The target is a WW domain-containing protein from Strongyloidea, and the sequence used here may be just one domain of it.

Target sequence: MKEIKEFGSWSEQTSSSGRKYFYNRDTEVSQWEKPKEWREYEQRLAEQERLAAEQERLQQQVGHNFLLS

The site takes in the target's strand residues S15, R19, Y21, E28, V29, S30 and Q31, along with loop residues S16, S17, W32 and E33. The binder is a 125-residue nanobody, numbered sequentially rather than by an antibody scheme.

Starting design: QVQLVESGGGSVQAGGSLRLSCAASGSTDSIKEMGWFRQAPGKEREGVAALRTSGGSTYYANSVKGRFTVSLDNAKNTVYLQMNSLKPEDTALYYCAALDIAMRLTLTESDYIYWGQGTQVTVSA

Predicted structure:
């Protein structure tokens, strides 16, 4: 899965000192920390992937038990 | 890549004035915000004033509002702190600091990445 470098109006940048920061093109304000809304999106995406993998695992377990029964 | 050198410190009686200077050298075009911090004996270092290098926005700690003024001379890459109506509690080692991104103006020490070595200000009663 590709690492996201942009989210909405935010983009990941590198400062002249080499430190990563986050720039908002609408407000023209920068910050050192990844924005809360971006972090929450990544958490929701990770949770969706976790739930999908768990559902696939459970479906495989049900199919296995059916074949054994 | 950026060096900051403070000057203008000294001793003055209460009610007096001093002007501190902070000369920046090196990659000075990268500087987006500059600030002044101070540390009194036995106390934590605290933010005093900050300035955005484009547009001239400023921000001050409540303890210095109306008495201190931060300003910038772009031609000399120098920021100033004009300190008027000085009080004994203004006695401290004063530091210049800089950032290379344009944040909301901040007096949070950990956000600043370039630092000078400080200049002493002593205000006697």
């Amino acid at each position: 899965m590709k690492e996201i470098k942009e989210f909405g109006s935010w983009s990941e940048q590198t400062s002249s000192s080499g430190r990563k920061y986050f720039y908002n093109r609408d407000t023209e304000v920068s910050q050192w920390e990844k924005p809360k809304e971006w972090r929450e999106y990544e958490q929701r995406l990770a949770e969706q992937e976790r739930l999908a993998a768990e559902q696939e695992r459970l479906q495989q377990q049900v199919g296995h038990n059916f074949l054994l029964s | 890549q950026v060096q900051l050198v403070e000057s203008g410190g000294g001793s003055v009686q209460a009610g007096g004035s001093l002007r501190l200077s902070c000369a920046a050298s090196g990659s000075t075009d990268s500087i987006k915000e500059m600030g002044w911090f101070r540390q009194a004996p036995g106390k934590e270092r605290e933010g005093v004033a900050a300035l955005r290098t484009s547009g001239g926005s400023t921000y001050y700690a409540n303890s210095v509002k109306g008495r201190f003024t931060v300003s910038l001379d772009n031609a000399k890459n120098t920021v100033y702190l004009q300190m008027n109506s000085l009080k004994p509690e203004d006695t401290a080692l004063y530091y210049c600091a800089a950032l290379d991104i344009a944040m909301r103006l901040t007096l949070t020490e950990s956000d600043y990445i370039y630092w000078g070595q400080g200049t002493q200000v002593t205000v006697s009663a």

All structures and outcomes here come from a structure prediction model, and real binding may differ.

At the start, the binder engages mainly through its CDR3 loop. Its D100 hydrogen-bonds to target S15, S16 and S17, while its I101 rests against target Y21, S30, Q31 and W32. Binder A102 pairs backbones with target S30, and binder M103 and D111 lie against target W32. From CDR1, the binder's own S30 hydrogen-bonds to target S16.

Each round mutates the working design, the best so far, and is compared with it. Mutations are always in the binder.

## Round 1

A102S with D111E is disfavored by the calculation. Binder S102 keeps the backbone hydrogen bond to target S30. Binder E111, like the aspartate before it, leans on target W32, bonds to it through the backbone and sits near the like charge of target E33. Although binder I113 gains contact with that tryptophan, the starting design stays, and the contacts do not explain the decline.

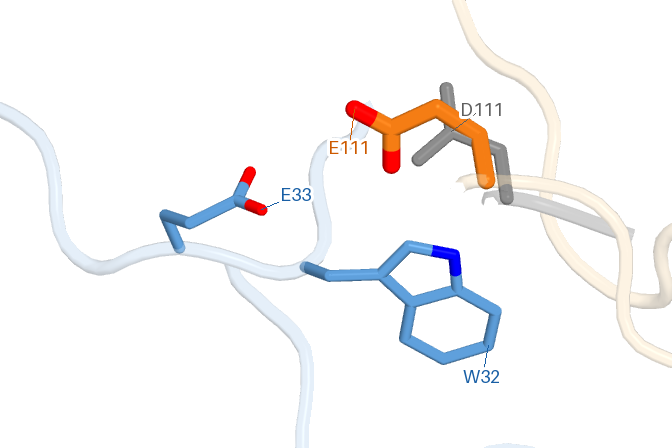
D111E beside target W32 and E33, with the old side chain in gray, the new one in orange and target residues in blue. Throughout, dashed lines are the polar contacts of just the one model drawn; the description keeps to bonds found in a majority of the models.

## Round 2

The pair T108R and I113V outperforms the starting design in silico. Binder T108 has no steady partner, whereas R108 reaches target E33 and forms a salt bridge. Binder I113 only grazes target S17, R19 and W32, but the smaller valine settles against the tryptophan. Binder S110 also gains a backbone hydrogen bond to target R19.

Charge pairing and a closer fit plausibly both help, though their shares cannot be separated. Both mutations enter the working design.

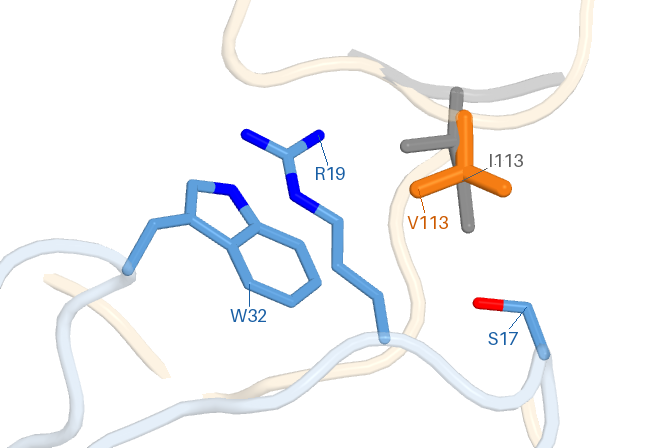
I113V with target S17, R19 and W32.

## Round 3

Combining M34F and M103I is strongly disfavored. Binder position 34, in CDR1, has no steady target contact either way. At binder position 103, methionine lies against target W32, while isoleucine meets target S30 instead. The shorter, branched side chain may be unable to reach the ring, though F34 could also disturb the nanobody itself. Neither is kept.

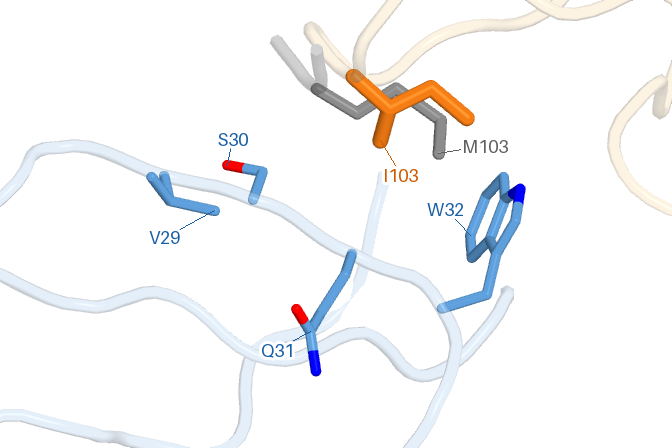
M103I with target V29, S30, Q31 and W32.

## Round 4

M103I, now paired with L99V, underperforms in silico. Binder I103 again leaves target W32, and only brushes target S30 and Q31. Binder V99 faintly touches the tryptophan, where leucine has no steady contact. The recurring loss suggests that methionine's flexible reach is useful, and the working design is unchanged.

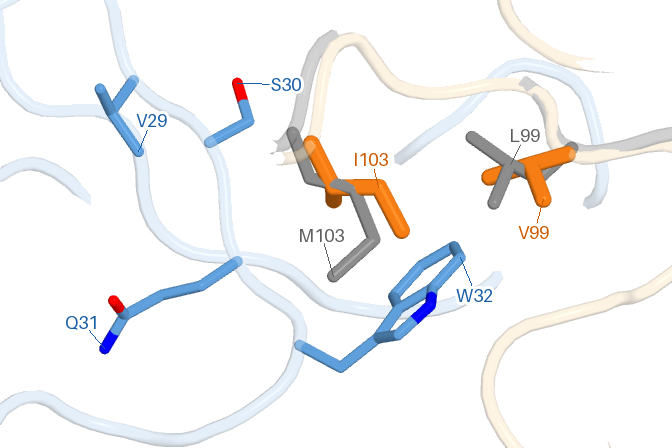
M103I and L99V near target V29, S30, Q31 and W32.

## Round 5

The calculation strongly disfavors D100T with I101F, and both are dropped. The model cannot place this variant reliably, so its new contacts are unknown. Threonine lacks the carboxylate with which binder D100 accepts hydrogen bonds from the target's S15–S17 stretch. Phenylalanine may be too bulky for the space that binder I101 fills beside target Y21 and W32. Either could be responsible.

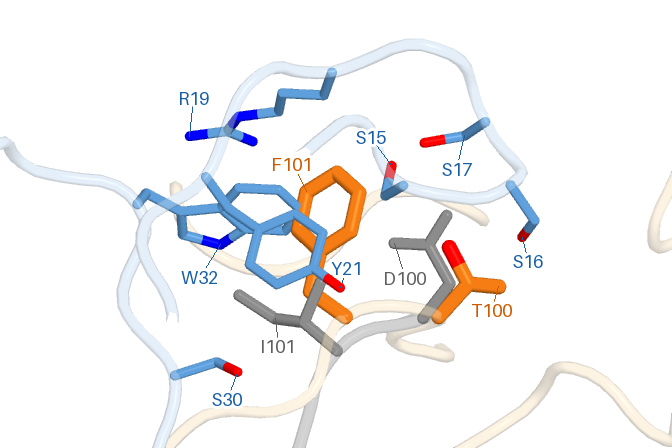
I101F and D100T laid onto the earlier design's pose, near target S15–S17, Y21 and W32.

## Round 6

E33Q together with A102N is favored by the calculation. Binder position 33, in CDR1, loses a negative charge but has no steady target contact before or after. Binder N102 keeps the backbone pairing with target S30 and adds a hydrogen bond to the backbone of target E28, which alanine's methyl group cannot offer. Binder Y114 also comes to rest on target S17.

The new contacts may contribute, but so may the change in charge. Both mutations join the working design.

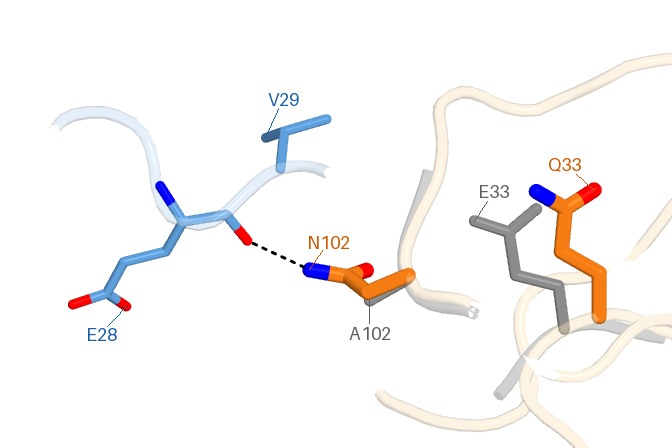
A102N and E33Q, shown with target E28 and V29.

## Round 7

D100F with S110Y underperforms by a wide margin and is discarded. No trustworthy binding arrangement emerges. Phenylalanine cannot reproduce the hydrogen bonds from binder D100 to the target's serines. Binder S110 bonds to target R19 through its backbone, which tyrosine could in principle preserve, although the ring's bulk may interfere.

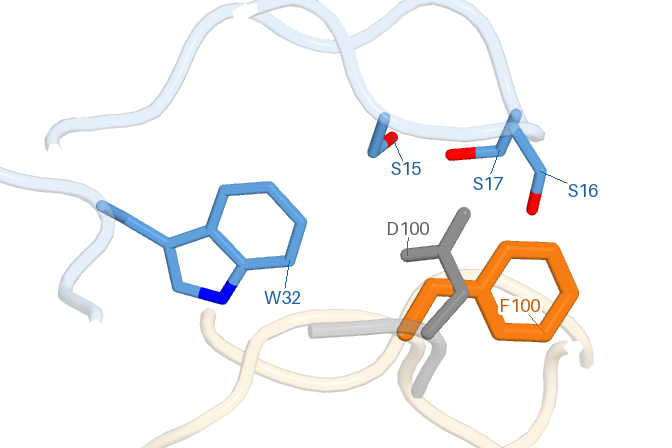
D100F laid onto the earlier design's pose, with target S15–S17 and W32.

## Round 8

M103F and Y114R are heavily disfavored as a pair. Binder F103 lies against target S30 and Q31 rather than W32, and binder R114 gives up the tyrosine's contact with target S17. A rigid ring seems no better than isoleucine at taking the methionine's place, though the arginine may share the blame. The working design stands.

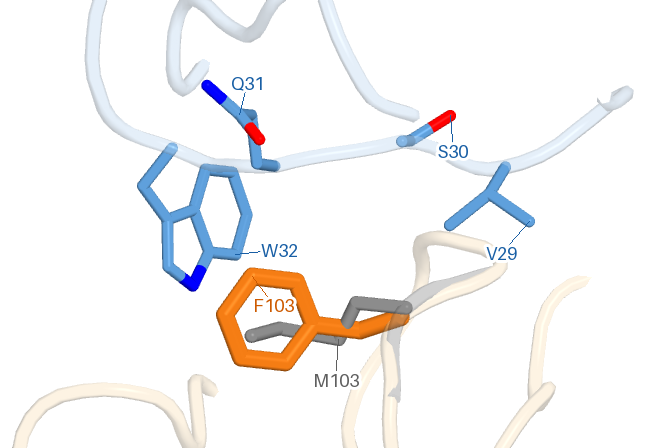
M103F with target V29, S30, Q31 and W32.

## Round 9

With D100N and R108K, the design falls far behind in silico. Its position on the target becomes uncertain, conservative as both mutations look. Asparagine is neutral and swaps an acceptor oxygen for a donor group, which may not suit the target's serine loop. Lysine keeps the charge of binder R108, but not the reach and forked tip available for bridging to target E33. Neither is retained.

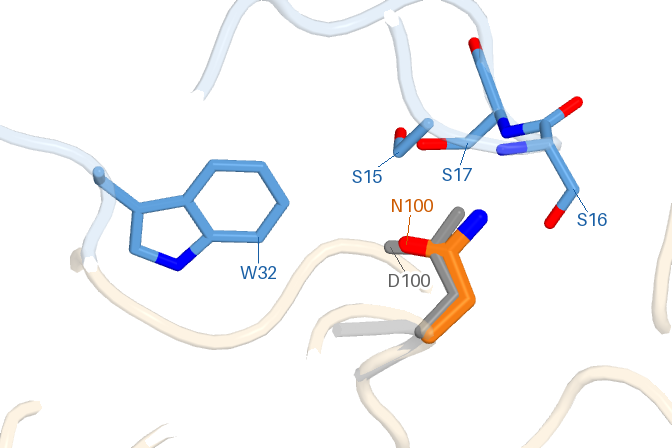
D100N laid onto the earlier design's pose, beside target S15–S17 and W32.

## Round 10

D100E plus D111I is sharply disfavored, and the pair is set aside. The model finds no dependable placement. Binder E100 preserves the charge, but its extra carbon may carry the carboxylate past the target's serines. Binder I111 removes an acid from beside target E33, yet any benefit is hidden, and its branching may fit poorly against target W32.

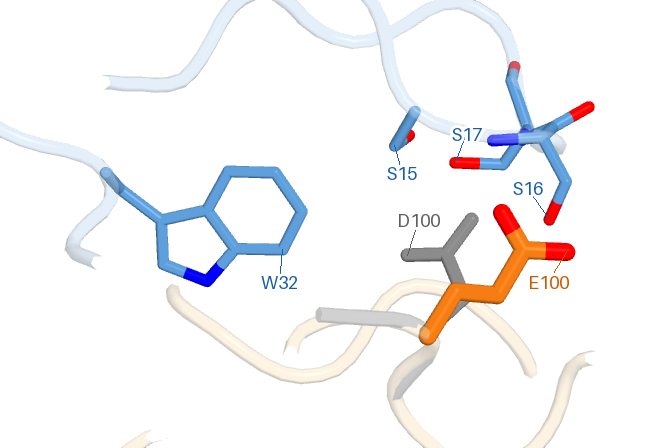
D100E laid onto the earlier design's pose, near target S15–S17 and W32.

## Round 11

The combination of D100Y and I101L greatly underperforms the working design, which remains. Here too the arrangement is unresolved. Tyrosine is probably too large to sit where binder D100 meets target S15–S17. Leucine preserves the hydrophobic character of binder I101 but moves its branch point, which could alter the fit against target Y21 and W32.

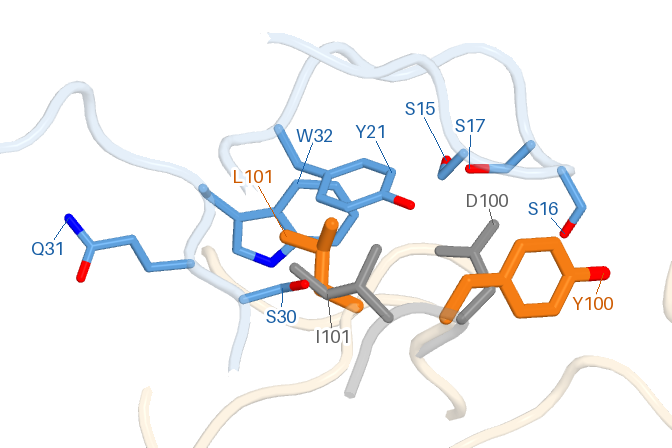
D100Y and I101L laid onto the earlier design's pose, with target S15–S17, Y21 and W32.

## Round 12

S110K with Y112R is strongly disfavored and goes no further. The binder shifts on the target, losing the backbone bond from its position 110 to target R19 and the light touch of its Y112 on that same residue. Binder Y114 also leaves target S17. Placing positive charges near a target arginine may be what pushes the loop away.

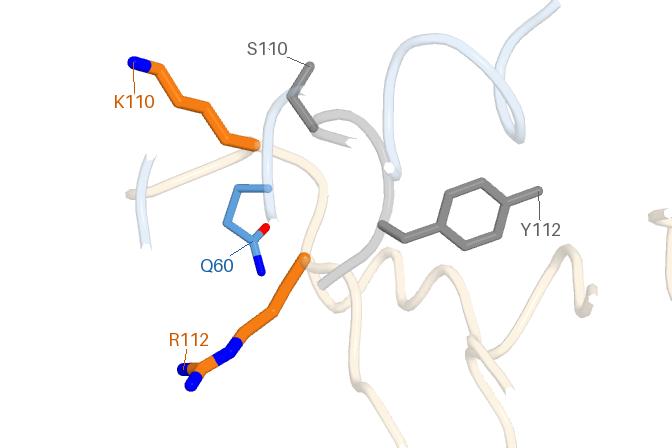
S110K and Y112R, with the old binder laid onto the new pose and target Q60 drawn.

## Round 13

N102K and S110G leave the calculated standing essentially unchanged. Binder K102 loses the hydrogen bond to target E28 but still pairs backbones with target S30. Binder G110 keeps the bond to target R19, so that contact needs no side chain. The bond to target E28 appears dispensable, unless something offsets its loss. The working design is not replaced.

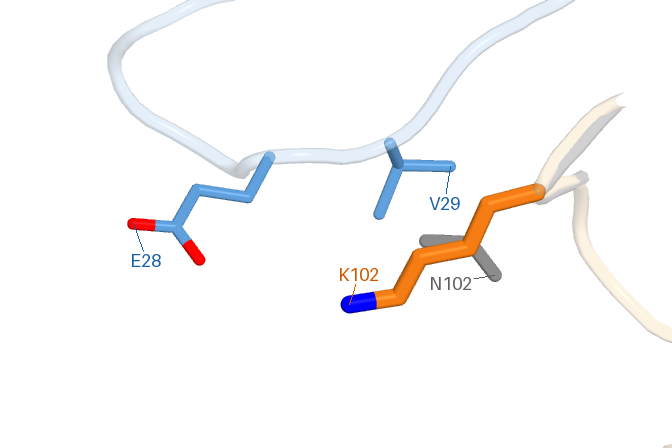
N102K next to target E28 and V29.

## Round 14

D111S with Y112S underperforms severely in silico, so neither carries forward. The model cannot settle on how the variant binds. Binder D111 lies against target W32, and binder Y112 skims target R19. Shrinking both to serine may remove support for the CDR3 loop's shape, outweighing any relief from repulsion by target E33.

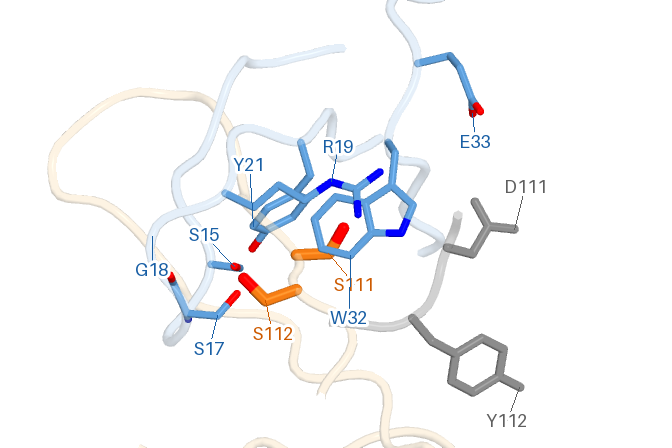
D111S and Y112S laid onto the earlier design's pose, with target R19, Y21, W32 and E33 among the residues drawn.

## Round 15

D100N, this time with Y114N, is heavily disfavored and not adopted. No credible placement results. The mutations replace binder side chains that both meet target S17. Since D100N also fares badly with a different partner in round 9, the lost carboxylate is the likelier cause, though it is not tested alone.

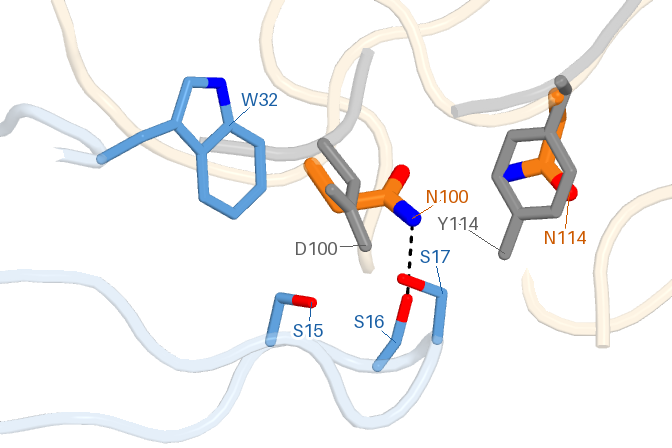
D100N and Y114N with target S15–S17 and W32.

## Round 16

The calculation is about indifferent to S30D with Y114L. Binder S30, by now only grazing target S16, becomes an aspartate that rests against it. Binder L114 loses the tyrosine's contact with target S17. These small changes may cancel, or neither may matter much, and the working design holds.

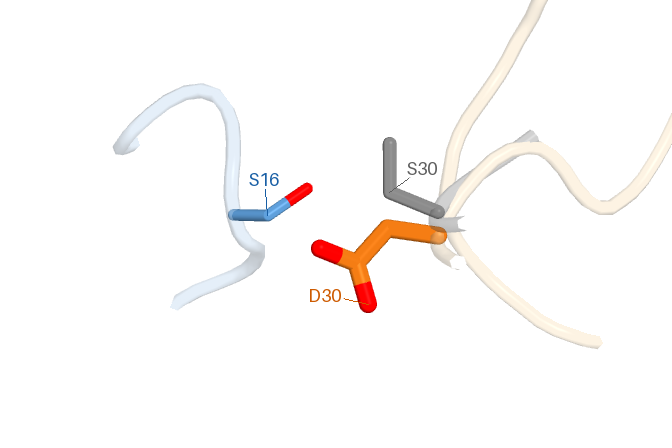
Binder mutation S30D beside target S16.

## Round 17

N102H paired with Y114P underperforms in silico. Binder H102 retains the backbone pairing with target S30 but loses the bond to target E28. Binder P114 has no steady target contact, and neighboring V113 comes off target W32. Proline's constrained backbone may distort this end of the loop. Both mutations are left behind.

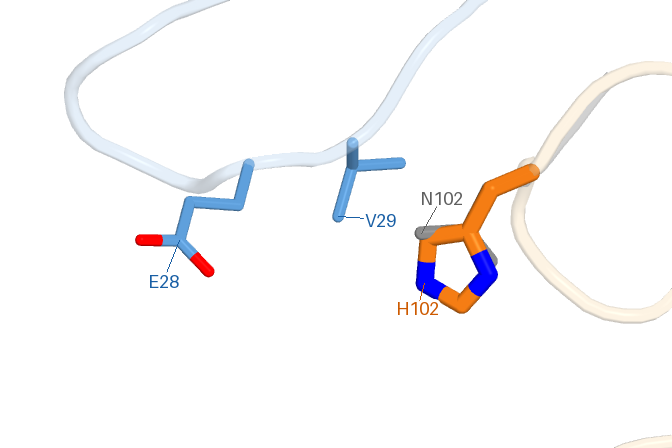
N102H near target E28 and V29.

## Round 18

N102P with Y114F is disfavored by the calculation, and neither is taken up. Binder F114 still lies on target S17. Binder P102 keeps a backbone bond to target S30 and presses against it, but loses the bond to target E28. That loss is tolerated in round 13, so proline's rigidity or the missing tyrosine hydroxyl may matter more.

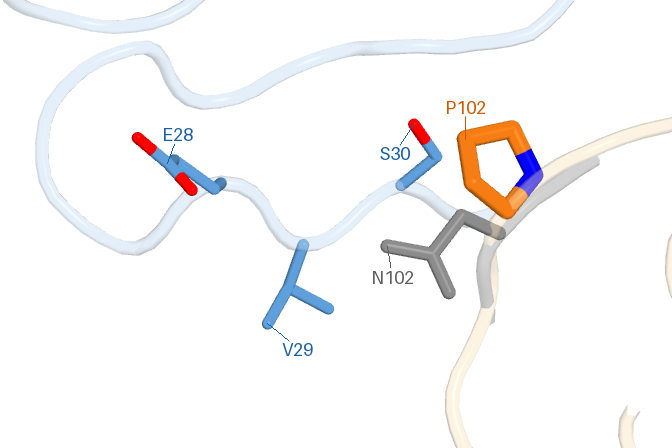
N102P with target E28, V29 and S30.

## The final design and the target's preferences

The best design overall comes from round 6 and carries E33Q, A102N, T108R and I113V. It far outperforms the starting design in silico, although confidence in its predicted interface is only moderate.

Final design: QVQLVESGGGSVQAGGSLRLSCAASGSTDSIKQMGWFRQAPGKEREGVAALRTSGGSTYYANSVKGRFTVSLDNAKNTVYLQMNSLKPEDTALYYCAALDINMRLTLRESDYVYWGQGTQVTVSA

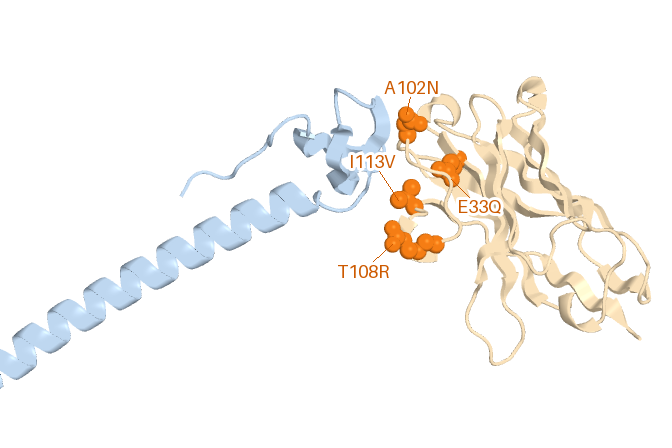
The whole final complex, with the target in pale blue, the binder in pale orange and side chains that differ from the start as orange spheres.

The predictions favor an interface carried by CDR3, with a short carboxylate at binder position 100 facing target S15–S17. Every replacement there fares far worse, although each comes with a second mutation. Around target W32, they favor isoleucine at binder position 101, flexible methionine at 103 and compact valine at 113. Aspartate remains preferred at binder position 111 despite the nearby target E33, an acid that is met by arginine at binder position 108.

Binder position 102 needs to pair backbones with target S30, and asparagine or lysine both serve. A small residue at binder position 110 preserves the bond to target R19. Tyrosine at binder position 114 covers target S17, but that contact seems negotiable.

The calculations argue against replacing binder D100, putting branched or aromatic side chains at 103, adding positive charges together at 110 and 112, shrinking 111 and 112 together, and introducing proline at 102 or 114.